# Nanobody substitutions against a Methylobacterium HTH HARE-type domain

The target is an HTH HARE-type domain-containing protein from Methylobacterium.

Target sequence: MPEDKPFVVEGYEVPTRIVDAAMQEIGSRSGFRAGEIQAFLVESGVPTAAVDPKYGPWGPANRIADRLLQRARRAGLIEYRKGLWHRRPSAGARTAAGT

Starting nanobody: QVQLVESGGGLVQPGGSLRLSCAASGFTISRANMGWYRQAPGKQRELVARFGIFGYTNYADSVKGRFTISGDNAKNTVYLQMNSLKPEDTAVYYCNAFILRRTRGLSFEEYWGQGTQVTVSS

Predicted complex (target, then binder):
Amino acid sequence: MPEDKPFVVEGYEVPTRIVDAAMQEIGSRSGFRAGEIQAFLVESGVPTAAVDPKYGPWGPANRIADRLLQRARRAGLIEYRKGLWHRRPSAGARTAAGT
Amino acid sequence: QVQLVESGGGLVQPGGSLRLSCAASGFTISRANMGWYRQAPGKQRELVARFGIFGYTNYADSVKGRFTISGDNAKNTVYLQMNSLKPEDTAVYYCNAFILRRTRGLSFEEYWGQGTQVTVSS
């Protein structure tokens, strides 16, 4: 994501620390549902009530999670398979094993 | 260069306690998801505990209430406090770091320590 553009979802500007933390969760988990990322976002401080009521009565965690999951998928980091999100086998090709 | 060095493993009686340490170098733990995994002989490696950049924690069901993960940013070290140990906890325990990079598009790096043996037996 561009560092100089705000990430605004349903009227809520998502703090960069929360975006980064959520992306790290997405990349480090295995076989997970979108709801797990939504729960993480709420626990990290994303509002559960609407910030802008024109988008409905609920906070933006569902939409934030969806956008971040799709971003990770487009970057080749994860794939959706059999109802779950999975890290792609080639993700982290430049990681080195610690020894 | 990234290194993860575990310590604190050993032999302990059932019901006993151990504290594992994972000293990290080459990155700051405040910018990583840190975790402990374990692997018993002949079994798949499994998540034990995870510690995120906001201090978010996640535990395997089998260790909830007995194990606590924590971090010390000043020492760049992650800990696993293990209480009420059971023979089923016998395994090699590995420190894991997951780091998101954005310098040339989104990518991630994953690092593992060499492991420390925990043996729980009478």
């Amino acid at each position: 994501m561009p560092e100089d553009k705000p990430f605004v979802v349903e009227g809520y500007e998502v703090p960069t620390r929360i975006v980064d933390a959520a992306m790290q969760e997405i990349g480090s988990r295995s076989g997970f549902r979108a709801g797990e990322i939504q729960a993480f976002l709420v626990e990290s401080g994303v509002p559960t009530a609407a910030v802008d009521p024109k988008y409905g009565p609920w906070g933006p965690a569902n939409r934030i999670a969806d956008r971040l999951l799709q971003r990770a998928r487009r970057a080749g980091l994860i794939e959706y398979r059999k109802g779950l999100w999975h890290r792609r086998p080639s993700a982290g090709a430049r990681t080195a094993a610690g020894t | 260069q990234v290194q993860l060095v575990e310590s604190g493993g050993g032999l302990v009686q059932p019901g006993g306690s151990l504290r594992l340490s994972c000293a990290a170098s080459g990155f700051t733990i405040s910018r990583a998801n840190m975790g402990w995994y374990r692997q018993a002989p002949g079994k798949q490696r499994e998540l034990v505990a995870r510690f995120g950049i906001f201090g978010y924690t996640n535990y395997a069901d089998s260790v909830k209430g007995r194990f606590t993960i924590s971090g010390d940013n000043a020492k760049n070290t992650v800990y696993l406090q293990m209480n009420s140990l059971k023979p089923e906890d016998t395994a090699v325990y590995y420190c894991n770091a997951f780091i998101l990079r954005r310098t040339r598009g989104l990518s991630f790096e994953e690092y593992w320590g060499q492991g420390t043996q925990v043996t729980v037996s009478s």

Every structure and binding outcome here is a computed prediction, with no experimental measurement behind it.

## Trial 1: F108V

What is the expected affinity change for F108V? A decrease, so the starting design remains the incumbent. In the binder's CDR3 loop, F108 rests against target L77. Valine may be too short to replace the ring, though the variant cannot be placed reliably on the target.

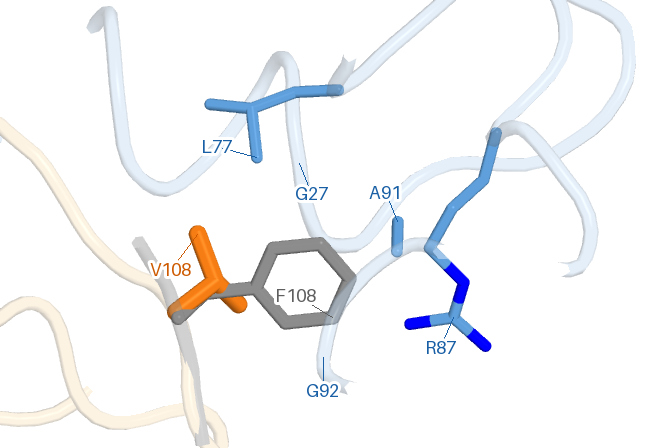
F108V is overlaid on the earlier pose, with the old side chain gray, the new one orange and target residues, including G27, L77 and R87, blue. The close-ups each come from a single predicted structure, whose polar contacts are dashed; the text follows the consensus of the predictions, so the two can differ.

## Trial 2: R102N and F108Q

Is R102N with F108Q favourable for binding? No, it is predicted to be unfavourable, and both are dropped. In CDR3, R102 forms a salt bridge with target D20 and F108 meets target L77. Neutral amides supply neither the charge nor the aromatic surface, but without a dependable pose, either explanation is tentative.

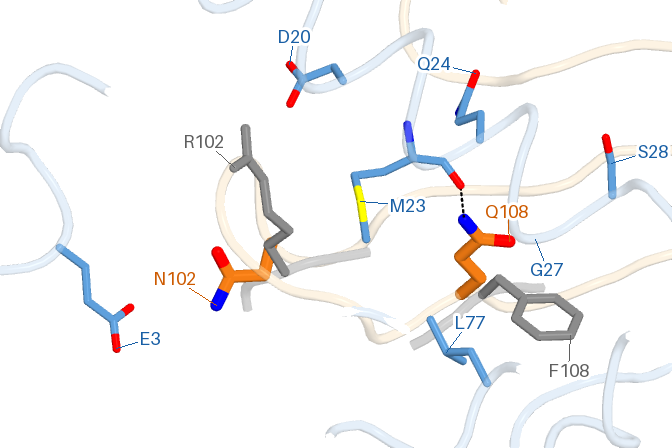
R102N and F108Q are shown with target D20, M23, Q24 and L77.

## Trial 3: S107E and F108R

Are S107E and F108R predicted to strengthen or weaken binding? To strengthen it, and both join the incumbent.

Binder S107 only grazes target L77, and E107 has no stable partner. R108 keeps the packing against target L77, lies along target R87 despite their like charges, and hydrogen-bonds to the target backbone at G27, L77 and R88. Nearby, binder L100 trades packing on target Q24 for a backbone hydrogen bond and gains target L77, while binder L106 leaves target R71. Arginine's long stem and hydrogen-bonding tip plausibly explain the gain, although the substitutions are not separated.

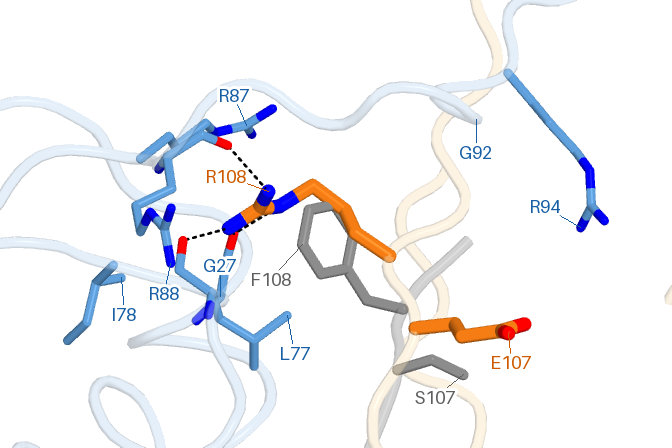
S107E and F108R are shown with target G27, L77, R87 and R88.

## Trial 4: F98L and L100R

Do F98L and L100R hurt or help predicted binding? They hurt badly, and the incumbent stays. In CDR3, F98 covers target Q24, G27 and S28, while L100 sits against target M23 and L77. No trustworthy pose emerges, but losing the ring or putting a charge beside hydrophobic residues could spoil this patch.

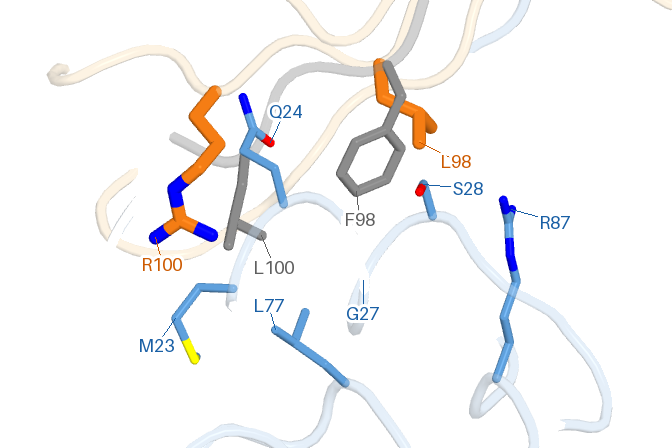
F98L and L100R are overlaid on the earlier pose near target M23, Q24, S28 and L77.

## Trial 5: E110T

Is there any binding benefit from E110T? None: it is a large predicted liability and is discarded. E110 in CDR3 forms a salt bridge with target R87, which a short, neutral threonine cannot reproduce. That loss is the likely cause, though the variant's placement is uncertain.

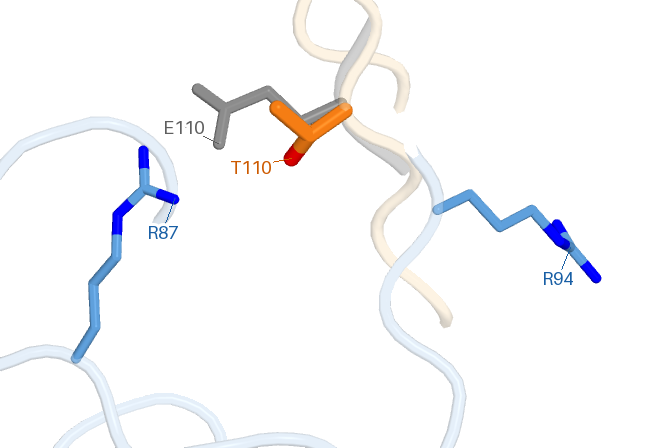
E110T is overlaid on the earlier pose beside target R87 and R94.

## Trial 6: R50Q and F54E

How do R50Q and F54E rate: helpful, harmful or neutral? Very harmful to predicted binding, so neither is kept. In CDR2, R50 lies near target R29, and F54 leans on target R17 and A21. Easing repulsion and offering R17 an acid might look attractive, yet the variant finds no convincing pose. Lost hydrophobic packing may outweigh any electrostatic benefit.

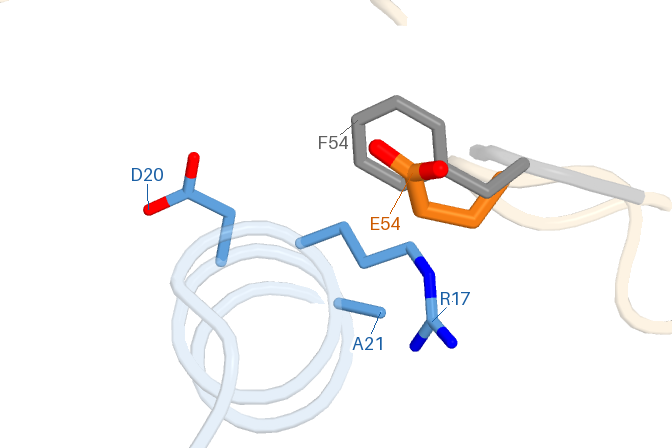
F54E is overlaid on the earlier pose beside target R17, D20 and A21.

## Trial 7: F54L and R104S

What affinity change is expected from F54L with R104S? An increase, and both are carried forward. Binder L54 retains target R17 and A21 and adds I18, suggesting that leucine fits this helix well. CDR3 position 104 makes no lasting contact as either residue, though removing its charge could also contribute.

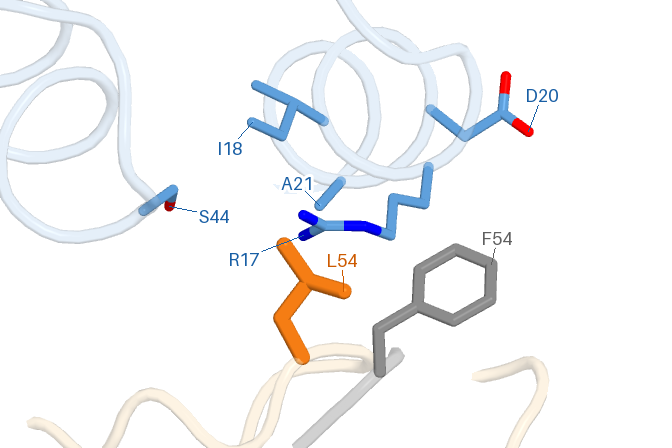
F54L is shown with target R17, I18 and A21.

## Trial 8: R50Q and L100H

Would R50Q with L100H be a favourable change? No, the prediction is strongly unfavourable, and the incumbent stands. Binder R50 now hydrogen-bonds to target S28 and lies against R29. Binder L100 touches target M23 and L77, which may suit polar histidine poorly. The new contacts are unresolved, and since R50Q again has a companion, its own effect is unknown.

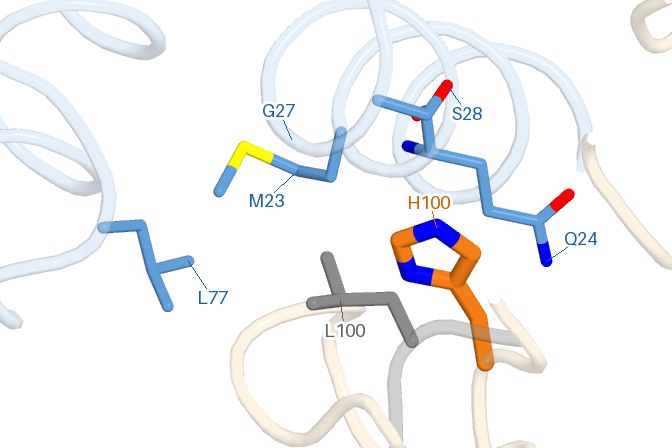
L100H is shown with target M23, Q24 and L77.

## Trial 9: I53T

Is I53T predicted to strengthen or weaken binding? To strengthen it, so T53 enters the incumbent. In CDR2, I53 presses against target A21, whereas the smaller, more polar threonine only brushes A21 and Q24. These contacts do not explain the gain.

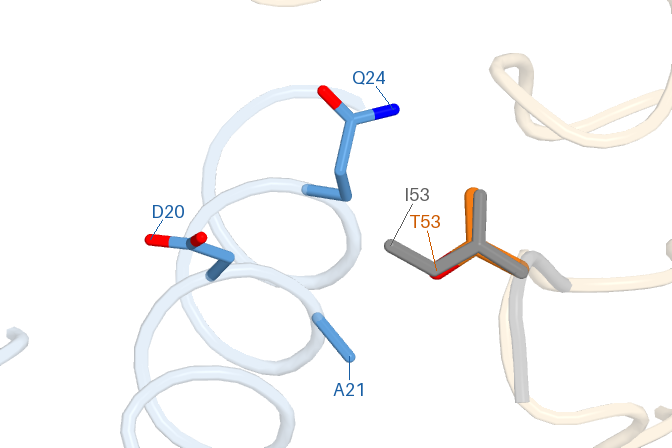
I53T is shown with target D20, A21 and Q24.

## Trial 10: Y56M

Does Y56M hurt or help? Neither: predicted binding is about the same, and the incumbent keeps tyrosine. Y56 in CDR2 lies against target F40 and E43. Methionine holds both and reaches target S44, suggesting that an aromatic ring is dispensable here.

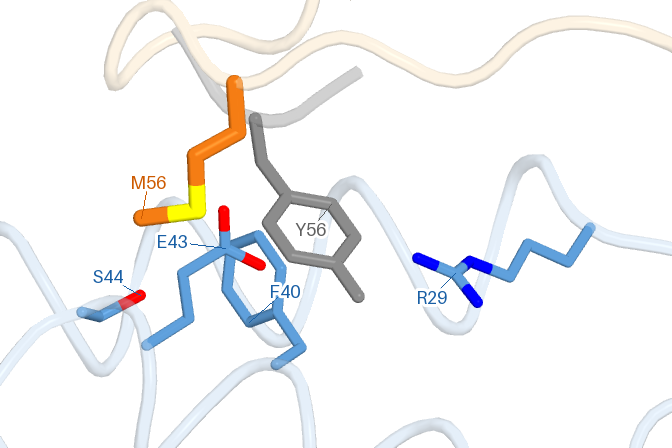
Y56M is shown with target F40, E43 and S44.

## Trial 11: F98Y and I99L

Is there any benefit from F98Y with I99L? None: the pair is a predicted liability and is set aside. Binder position 99 skims target Q24 either way. Y98 keeps the ring's contacts and hydrogen-bonds to the backbone of target G27, while R31 in CDR1 gains a backbone hydrogen bond to target Q24. However, binder R108 loses its bond to target G27 and its packing on R87, which may cost more.

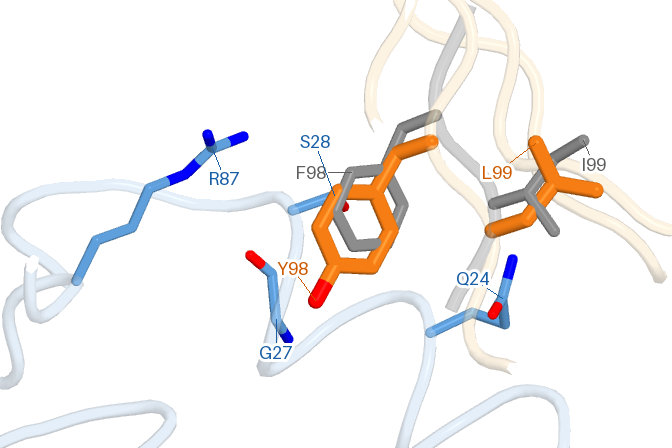
F98Y and I99L are shown with target Q24, G27, S28 and R87.

## Trial 12: Y56I

Is Y56I helpful, harmful or neutral? Helpful to predicted binding, and it joins the incumbent. Binder I56 keeps target F40 and E43 and adds S44. Methionine reaches the same residues without a gain, so isoleucine's advantage may lie in its branched, less flexible shape.

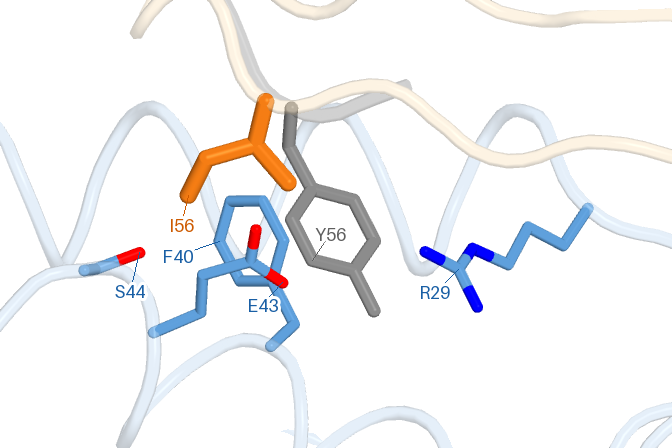
Y56I is shown with target F40, E43 and S44.

## Trial 13: E107D and Y111D

What is the expected affinity change for E107D with Y111D? None to speak of, so the incumbent is unchanged. In CDR3, E107 grazes target G92 and Y111 rests on target A96. Neither aspartate holds a steady contact, suggesting that those interactions contribute little.

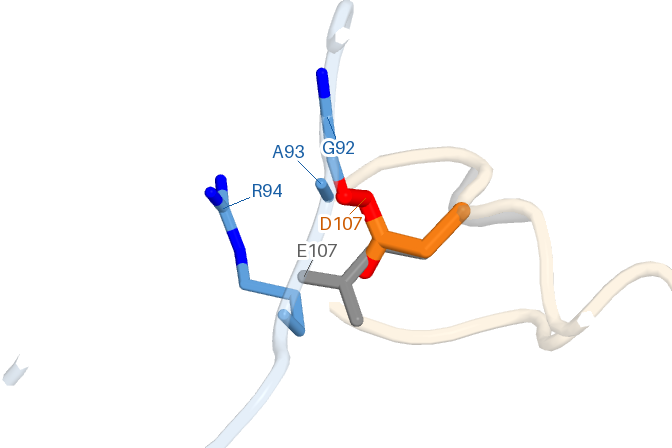
E107D is shown with target G92, A93 and R94.

## Trial 14: L54F and Y111K

Is L54F with Y111K favourable for binding? No, it is predicted to be highly unfavourable, and both are dropped. Binder F54 keeps target R17, I18 and A21 and adds S44, K111 loses target A96, and the binder shifts position. Since Y111D loses that same contact harmlessly in trial 13, the bulkier ring or the new positive charge seems a likelier cause.

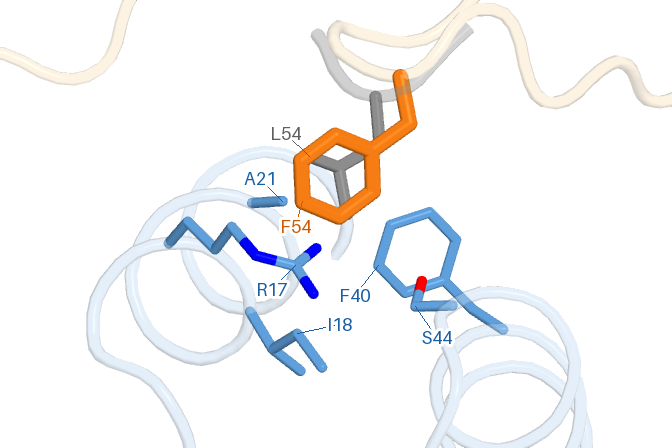
L54F is shown with target R17, I18, A21 and S44.

## Trial 15: I56M and R108P

Are I56M and R108P predicted to strengthen or weaken binding? To weaken it, so the incumbent holds. Binder M56 meets the same residues as I56. P108 still touches target L77 and A93 but lacks arginine's packing on target R87 and its hydrogen bonds to the G27, L77 and R94 backbone. Binder L106 gains target M23. Proline's inability to donate hydrogen bonds probably matters, though giving up isoleucine may too.

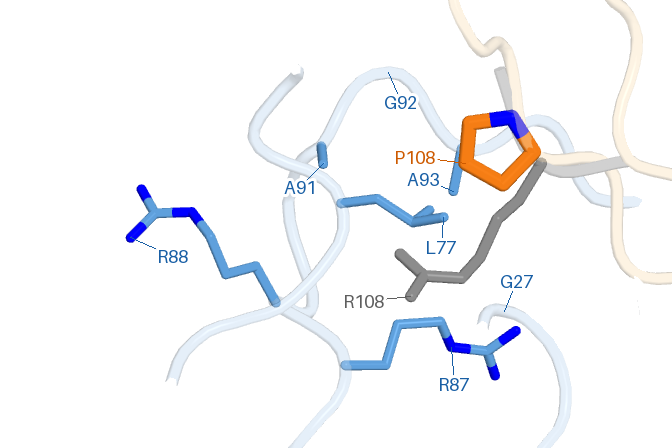
R108P is shown with target G27, L77, R87 and A93.

## Trial 16: F98I and R108M

Do F98I and R108M hurt or help modelled binding? They hurt greatly, and neither is kept. Binder I98 retains the backbone hydrogen bond to target Q24, but its packing shrinks to S28. M108 touches target G27 and L77 without arginine's hydrogen bonds. Elsewhere, binder R50 loses its packing on target R29, and binder L100 and Y111 settle against target Q24 and R94, respectively. The added packing apparently cannot offset the losses.

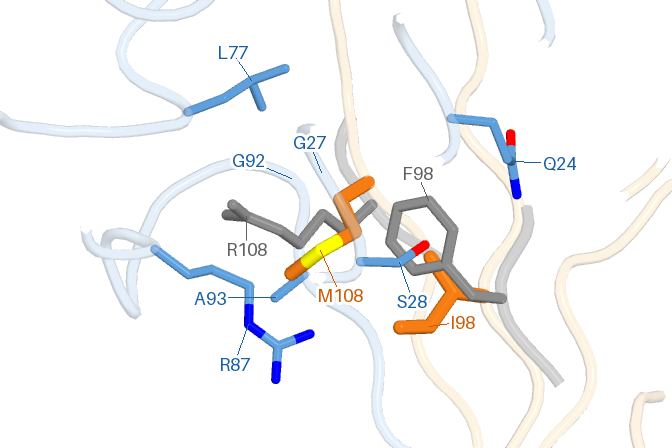
F98I and R108M are shown with target Q24, G27, S28 and L77.

## Trial 17: F98Y

Does F98Y alone bring any benefit? No, it is a predicted liability, and F98 stays. Binder Y98 again bonds to the backbone of target G27, while binder R108 loses that bond and its packing on target R87. This happens without I99L, suggesting that the added hydroxyl competes with arginine for G27.

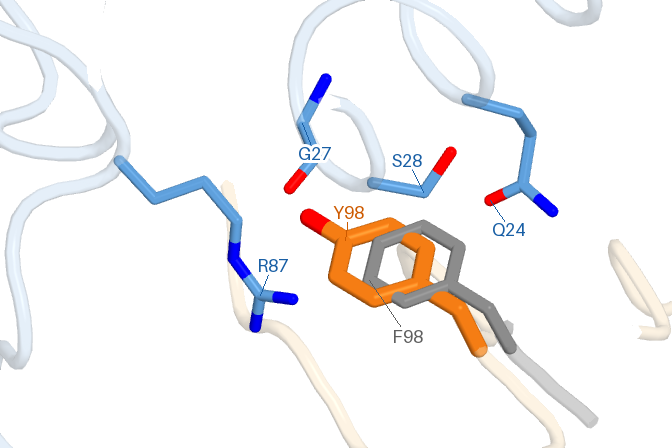
F98Y is shown with target Q24, G27, S28 and R87.

## What this target wants from a binder

The best design carries I53T, F54L, Y56I, R104S, S107E and F108R. It is predicted to bind far better than the start, with a confidently modelled interface.

Final nanobody: QVQLVESGGGLVQPGGSLRLSCAASGFTISRANMGWYRQAPGKQRELVARFGTLGITNYADSVKGRFTISGDNAKNTVYLQMNSLKPEDTAVYYCNAFILRRTSGLEREEYWGQGTQVTVSS

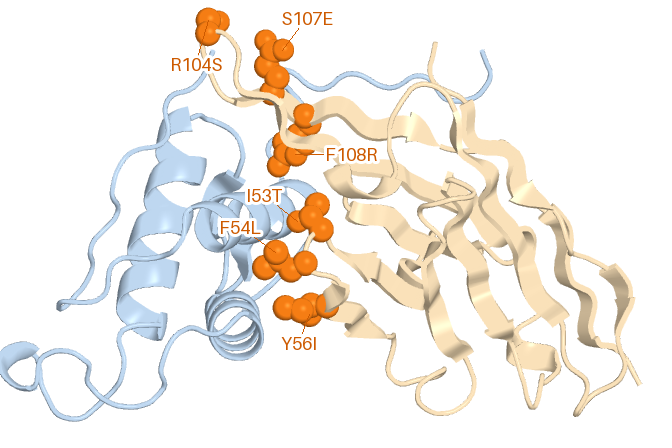
The whole final complex shows the target in pale blue, the binder in pale orange and the side chains changed from the start as orange spheres.

In CDR3, the predictions favor phenylalanine at 98 over target Q24, G27 and S28, leucine at 100 against target M23 and L77, arginine at 108 to bond with the target backbone, and glutamate at 110 to pair with target R87. In CDR2, they favor a small threonine at 53 and branched hydrophobic residues at 54 and 56 against the target's helices. The preferences at 54 and 100, and for arginine at 108, rest on paired substitutions. Binder N33 and N58, never varied, add hydrogen bonds to target E25, S28 and R29.

The predictions argue against adding a hydroxyl at binder position 98, shrinking 108 to valine or replacing the acid at 110 with threonine. More tentatively, they disfavor losing the ring at 98, polar residues at 54 or 100, glutamine at 50 and lysine at 111. A new contact is worth judging by what it displaces as well as what it adds.